The target was an antitoxin from Pseudomonas.

Target sequence: MNSPLFSSVVAYAQQCERQLAEILHLRPNLDRKQVSAWVDEQSHARADSDPLQLLRLINAKVRSGKRLPWE

Starting nanobody, numbered sequentially along the chain: QVQLQESGGGLVQPGGSLRLSCAASGLTFGLNLMSWYRQAPGKERELVATTLFFLSLTQYADSVKGRFTISRDNAKNTVSLQMNSLKPEDTAVYYCNLTRIGVTSYTQYWGQGTQVTVSS

Computed backbone of the complex, before any changes:
């Protein structure tokens, strides 16, 4: 049941979830759905944009106390 | 509680097309993979296509790449599988699957399945 395809997709998704969990831990009042929607929108607008990299960018802004792109 | 309902299966001639749909209810918000698996008689269930809700991640098994397209409707919590250029070897029960993603774990939920038969 657990193919290499499944394992790689789950691992990627878990990295995304880790970023989201860290973001929300540092800023608990953020709307998880809003963060995900912004990332999804950006990844469609820029063909070379990677959701995981976008989540890492948001995480970096939260860690440094900077405004988020939709604020 | 999570419930999945498939539809769209049937009998089709080789070279034909079918569109499967899966509606999900009872979701908790979070990262969810929605997937289509299939199982032919006497064979193991195999992953066919998967997409990650709310993030643009989509992957296909090599055997269906270029012929099958998974798509999602976030507002309706629905995924579809457009199956083109169907072959007899695509004959199987097709299952909708939801995989809820946690940082170190995951939980899978399965639909009841819908039969696809490709035959002359």
């Amino acid at each position: 049941m657990n193919s290499p395809l499944f394992s790689s997709v789950v691992a990627y998704a878990q990295q995304c979830e880790r970023q989201l969990a860290e973001i929300l831990h540092l800023r608990p009042n953020l709307d998880r759905k809003q963060v995900s929607a912004w990332v999804d929108e950006q990844s469609h607008a820029r063909a070379d944009s990677d959701p995981l990299q976008l989540l890492r960018l948001i995480n970096a802004k939260v860690r440094s106390g900077k405004r988020l792109p939709w604020e | 509680q999570v419930q999945l309902q498939e539809s769209g299966g049937g009998l089709v001639q080789p070279g034909g097309s079918l569109r499967l749909s899966c509606a999900a209810s009872g979701l908790t918000f979070g990262l969810n993979l929605m997937s289509w698996y299939r199982q032919a008689p006497g064979k193991e269930r195999e992953l066919v296509a998967t997409t990650l809700f709310f993030l643009s991640l989509t992957q296909y098994a090599d055997s269906v790449k270029g012929r099958f397209t998974i798509s999602r409707d976030n507002a309706k919590n629905t995924v579809s599988l457009q199956m083109n250029s169907l072959k007899p070897e695509d004959t199987a029960v097709y299952y909708c699957n939801l995989t809820r993603i946690g940082v170190t774990s995951y939980t899978q939920y399965w639909g009841q399945g819908t039969q696809v038969t490709v035959s002359s």

All structures and binding outcomes described here were computed, not measured.

The first mutant combined Leu33Tyr in CDR1 with Tyr106Phe in CDR3. Leu33 had rested on target Val9 and Val10, and Tyr106 on target Phe6 and Val10. The pair was predicted to leave the binder holding the target far less tightly. No reliable pose emerged, so neither crowding at 33 nor the missing hydroxyl at 106 could be singled out.

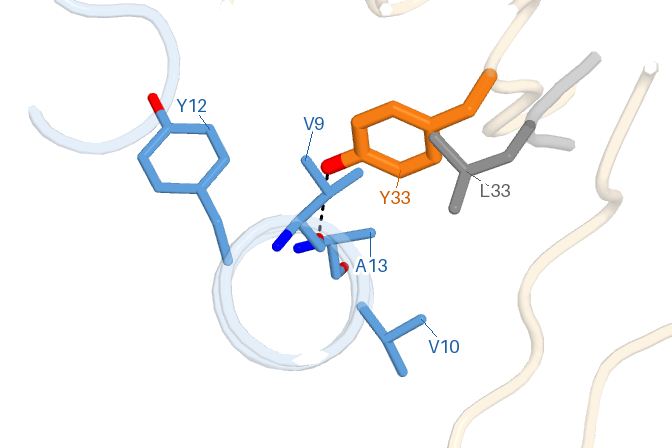
Leu33Tyr beside target Val9, Val10, Tyr12 and Ala13, with the old side chain gray, the new one orange and target residues blue. Dashes in these pictures mark polar contacts in a single prediction; the text goes by what most predictions agree on, which may be fewer bonds.

Leu57Tyr replaced a CDR2 leucine lying against target Tyr12. Its predicted effect was stronger binding, and it became the current lead. The tyrosine touched both Tyr12 and Val9 of the target, suggesting that a ring covered this helical surface more fully.

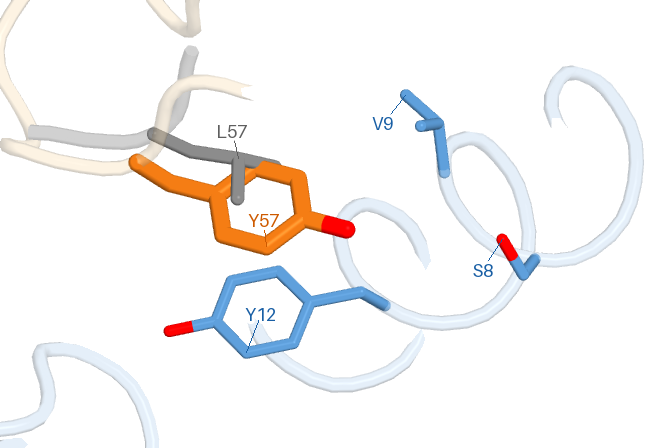
Leu57Tyr with target Ser8, Val9 and Tyr12.

Leu55Gly in CDR2 was paired with Thr104Asp in CDR3. Leu55 had contacted target Cys16, Ser36, Val39 and Pro51, while Thr104 grazed target Gln14. This mutant was predicted to bind more readily and became the current lead. The Gly55 backbone hydrogen-bonded to target Asp40, a partner that binder Ser56 lost, and Asp104 formed a salt bridge with target Arg18. Binder Phe54 reached target Cys16, hinting at a rearranged loop. Either substitution could have supplied the gain.

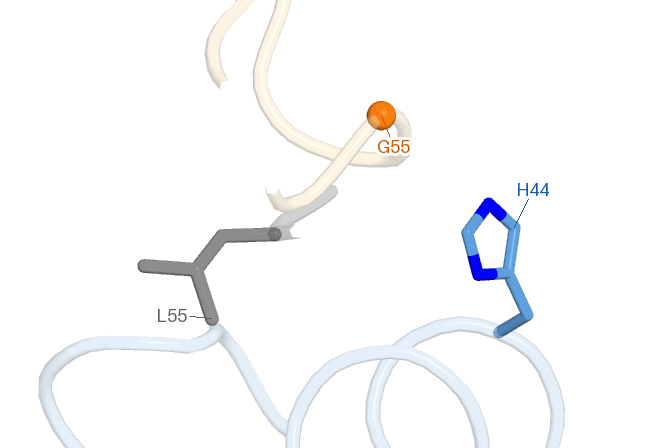
Leu55Gly near target His44, with the old binder superimposed on the new pose.

Ile101Phe enlarged a CDR3 residue seated on target Ala13 and Gln14. It was computed to loosen binding greatly. The ring reached target Val10, but binder Leu33 lost that contact and Leu31 left target Leu20, as though the added bulk had displaced its neighbours.

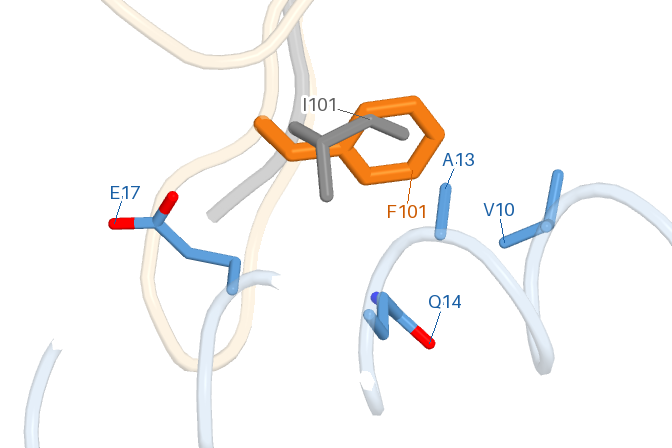
Ile101Phe with target Val10, Ala13, Gln14 and Glu17.

Gly55Phe altered the residue whose backbone bonded to target Asp40. The predicted result was weaker binding. That bond disappeared, and the ring occupied the target patch around Cys16, Val39 and Pro51, while binder Phe54 lost target Cys16. The adjacent rings apparently competed for one site.

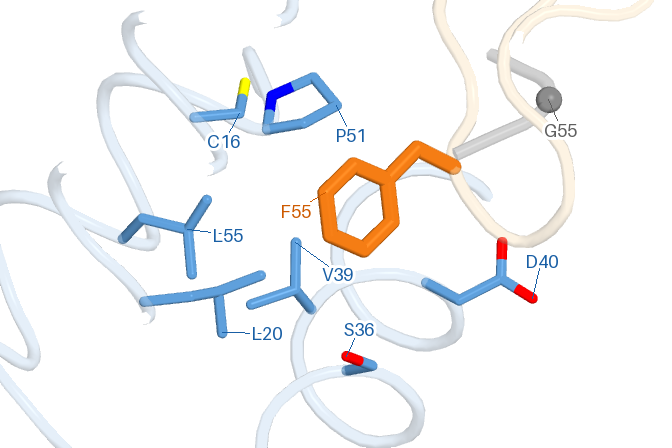
Gly55Phe with target Cys16, Leu20, Ser36, Val39, Asp40, Pro51 and Leu55.

Tyr106Asp removed a ring that covered target Phe6 and Val10 and, in the current lead, hydrogen-bonded to target Asn2. The mutant was expected to bind far less readily. Aspartate only brushed the target, and binder Gly102 lost its backbone bond to target Gln14. A short, charged group seemed poorly suited to this hydrophobic surface.

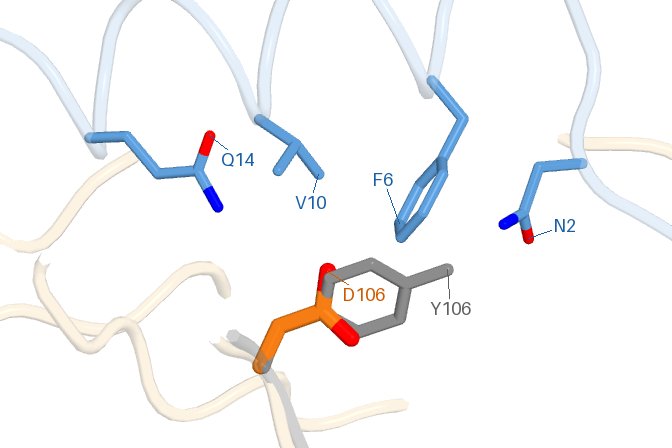
Tyr106Asp with target Asn2, Phe6, Val10 and Gln14.

Gly30Ser changed a CDR1 residue with no lasting contact, and Phe54Leu changed the CDR2 ring set among target Cys16, Ser36, Val39, Asp40, Pro51 and Leu55. Predicted binding stayed about as tight, and the current lead was retained. Ser30 skimmed target Arg32, while Leu54 kept much of the patch, suggesting that a smaller hydrophobic residue could serve there.

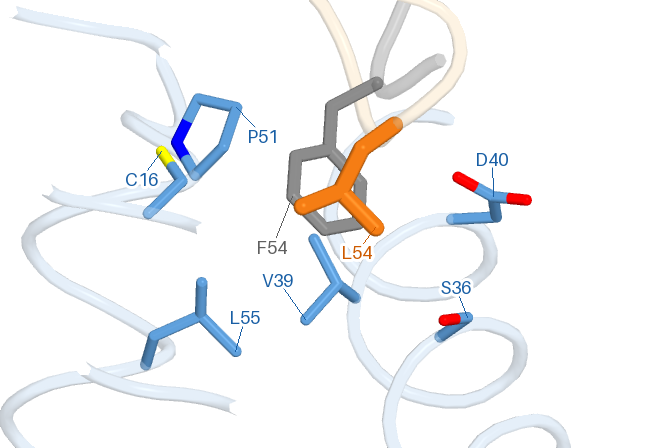
Phe54Leu with target Cys16, Ser36, Val39, Asp40, Pro51 and Leu55.

Phe53Thr and Tyr106Ile replaced a CDR2 ring touching target Ser36 and the tyrosine over target Phe6 and Val10. Their expected effect was to weaken binding. Thr53 found no steady partner, and Ile106 made only glancing contact, without the bond to target Asn2. Hydrophobicity alone may have been insufficient at 106, although the substitutions were not separated.

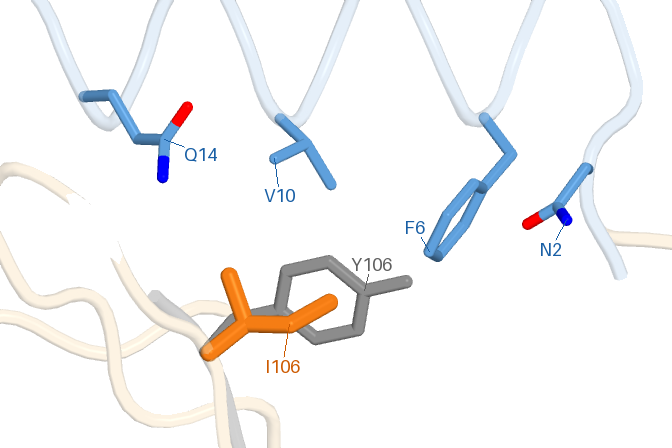
Tyr106Ile with target Asn2, Phe6, Val10 and Gln14.

Phe29Leu and Leu52Val shortened a CDR1 residue lying along target Arg32, Lys33 and Ser36 and a CDR2 residue on target Tyr12 and Ala13. The mutant was modelled as binding much less readily. Leu29 scarcely reached the target, Val52 lost target Ala13, and the binder's Asp104 salt bridge broke. Valine was possibly too short, but either substitution could have contributed.

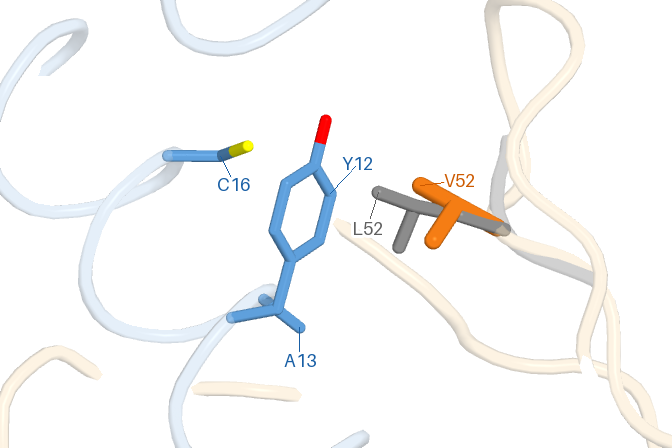
Leu52Val with target Tyr12, Ala13 and Cys16.

Val103Asp introduced a charge where CDR3 leaned on target Glu17 and Arg18. It was predicted to leave binding less tight. Asp103 gained a salt bridge and a backbone bond to Arg18, but the valine's packing and the bond from binder Gly102 to target Gln14 were lost. Repulsion from nearby Glu17 may have added to the cost.

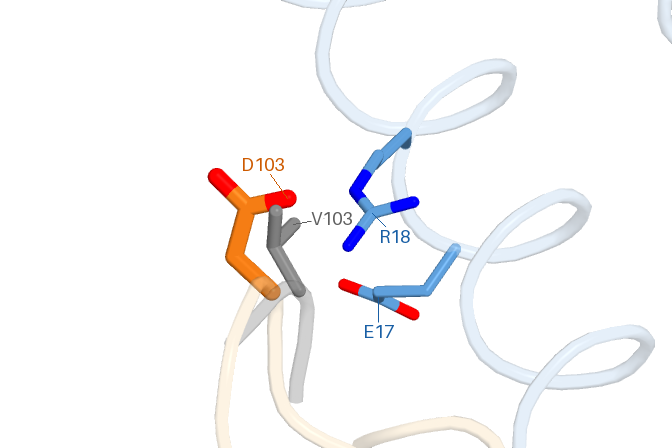
Val103Asp with target Glu17 and Arg18.

Leu52Tyr placed a ring where leucine met target Tyr12 and Ala13. The computed consequence was far weaker binding. Tyr52 reached target Cys16 and bonded to the Ala13 backbone, yet binder Leu31 lost target Cys16, and Leu33 lost target Val10 and Ala13. The ring appeared to gain its contacts at the expense of CDR1.

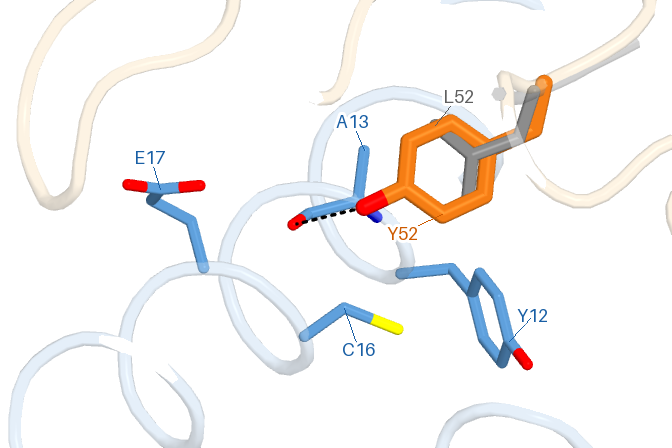
Leu52Tyr with target Tyr12, Ala13, Cys16 and Glu17.

Leu33Asp, Gly55Glu and Tyr57His altered residues engaging, respectively, the target's Val9, Val10 and Ala13 cluster, its Asp40 and its Tyr12. The mutant was predicted to bind far less readily. His57 kept target Tyr12 and added Pro51, but both acids hardly touched the target, and the backbone bond at 55 vanished. Charge facing a hydrophobic surface and like charge near target Asp40 were both plausible causes.

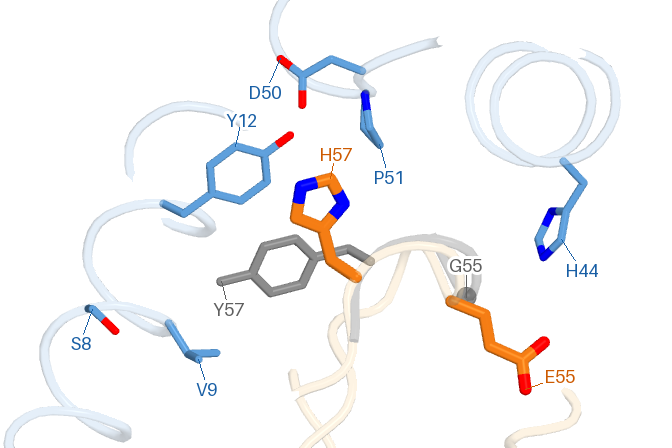
Tyr57His and Gly55Glu with target Ser8, Val9, Tyr12, His44, Asp50 and Pro51.

Phe53Ser and Tyr57Pro removed the CDR2 rings contacting target Ser36 and Tyr12. Together they were expected to loosen binding sharply. Ser53 made no stable contact, Pro57 still touched target Tyr12, and CDR1 lost contacts with target Ala13, Arg32 and Lys33. Proline's restricted backbone may have distorted the binding loops.

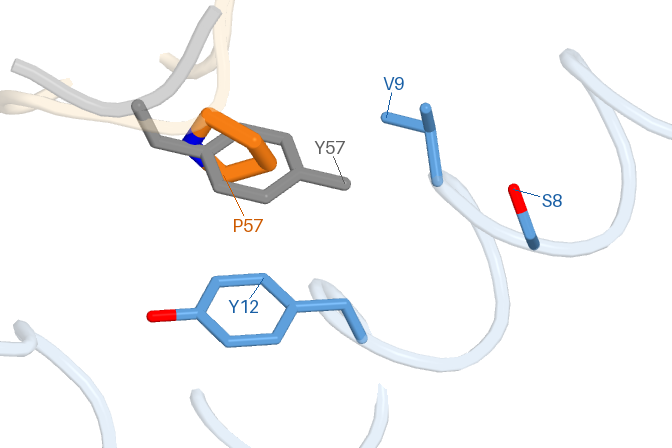
Tyr57Pro with target Ser8, Val9 and Tyr12.

Phe29Leu, Phe54Gly and Tyr106Val trimmed the rings on the target's Arg32 region, its Val39 patch and its Phe6 region, respectively. The modelled effect was weaker binding. Leu29 and Val106 made little or no contact, while the Gly54 backbone took over the bond to target Asp40. Binder Phe53 moved onto target Cys16 and Pro51, perhaps partly offsetting the lost packing.

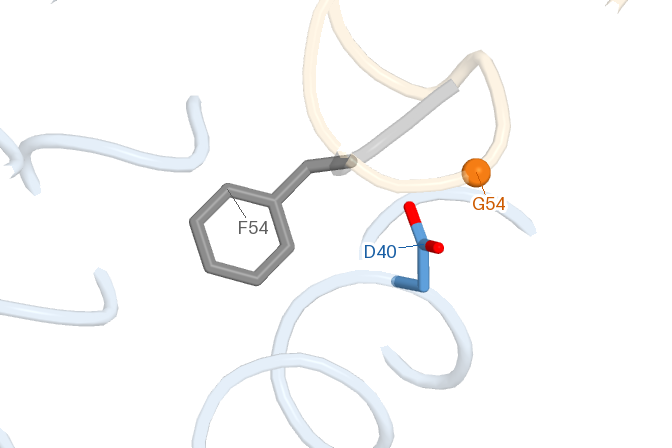
Phe54Gly near target Asp40, with the old binder superimposed on the new pose.

Phe29Asp, Phe53Ser and Tyr57Arg replaced rings touching the target's Arg32 region, Ser36 and Tyr12, respectively. The mutant was expected to bind much as before and was not carried forward. Asp29 formed a salt bridge with target Lys33, Ser53 had no steady partner, and Arg57 lay on target Tyr12 and Pro51. Gains and losses may have cancelled. The tolerance of Ser53 here pointed to proline as the likelier problem in the earlier pair.

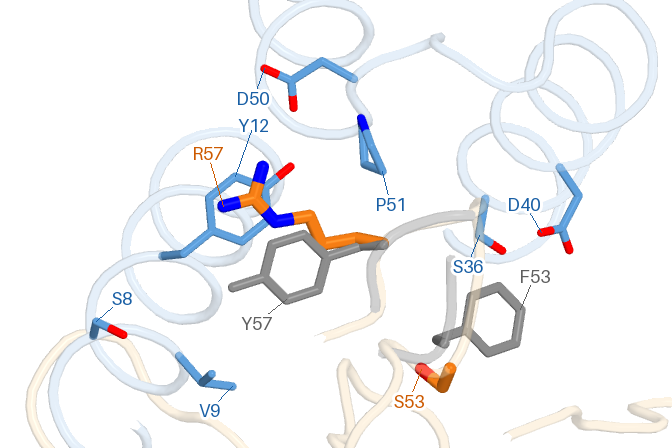
Tyr57Arg and Phe53Ser with target Ser8, Val9, Tyr12, Ser36, Asp40, Asp50 and Pro51.

Phe29Asp and Phe53Ser, at the rings beside target Lys33 and Ser36, were next combined with Phe54Leu on the target's Val39 patch. The three were predicted to tighten binding, and this mutant became the current lead. Leu54 contacted target Ser36, Val39, Pro51 and Leu55, but Asp29 only grazed target Lys33 and Ser53 remained unengaged. The contacts did not explain the gain, and no single substitution could be credited.

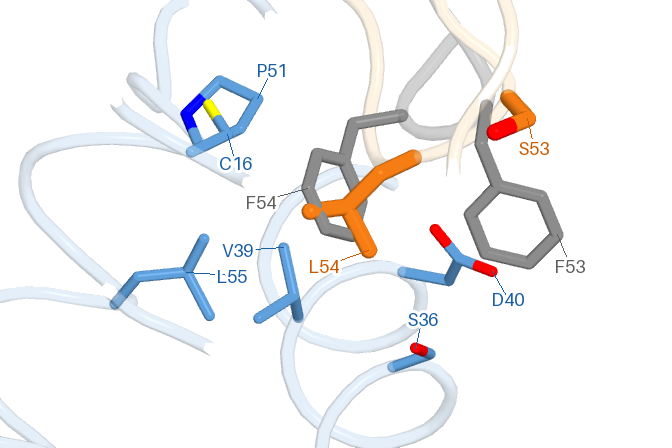
Phe54Leu and Phe53Ser with target Cys16, Ser36, Val39, Asp40, Pro51 and Leu55.

Leu31Arg changed a CDR1 residue nestled against target Cys16, Glu17 and Leu20. Its computed effect was to weaken binding. Arginine formed a salt bridge with target Glu17 and a hydrogen bond to Ser36, but gave up Cys16 and Leu20 and approached target Arg32. Lost hydrophobic contact and charge repulsion presumably outweighed the new bonds.

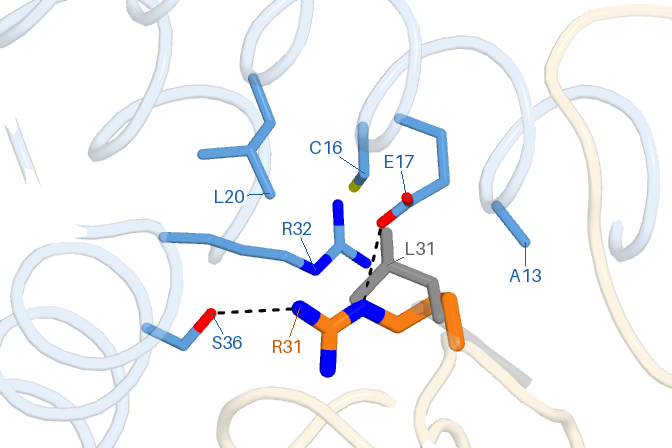
Leu31Arg with target Ala13, Cys16, Glu17, Leu20, Arg32 and Ser36.

The best design carried Phe29Asp, Phe53Ser, Phe54Leu, Leu55Gly, Leu57Tyr and Thr104Asp. It was predicted to bind far better than the starting nanobody, with a confidently modelled interface.

Final sequence: QVQLQESGGGLVQPGGSLRLSCAASGLTDGLNLMSWYRQAPGKERELVATTLSLGSYTQYADSVKGRFTISRDNAKNTVSLQMNSLKPEDTAVYYCNLTRIGVDSYTQYWGQGTQVTVSS

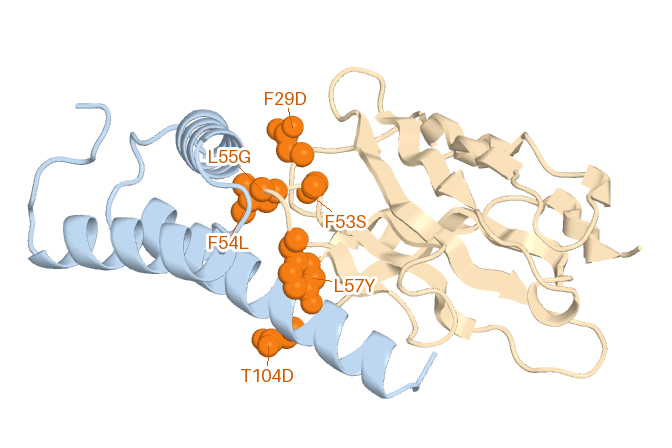
The final complex, with the target pale blue, the binder pale orange and side chains differing from the start as orange spheres.

Overall, the predictions favored closely fitted hydrophobic residues along the target helix running from Leu5 to Leu20. On the binder, these were leucines at 31, 33 and 52, isoleucine at 101, valine at 103 and tyrosines at 57 and 106, supported by framework Leu47. The target's Val39 and Pro51 patch was best served by a hydrophobic residue at binder position 54, with glycine at 55 offering its backbone to target Asp40. The favored polar contacts also included backbone bonds from binder Gly102 and Ser105 to target Gln14, and a salt bridge from binder Asp104 to target Arg18. Rings at binder positions 29 and 53 appeared dispensable.

The predictions disfavored aromatic bulk at binder positions 52, 55 and 101 and charged replacements at 31, 103 and 106. Proline at 57 and either substitution at 33 were also suspect, though tested only in combination. New contacts were not enough when they came at the cost of established packing.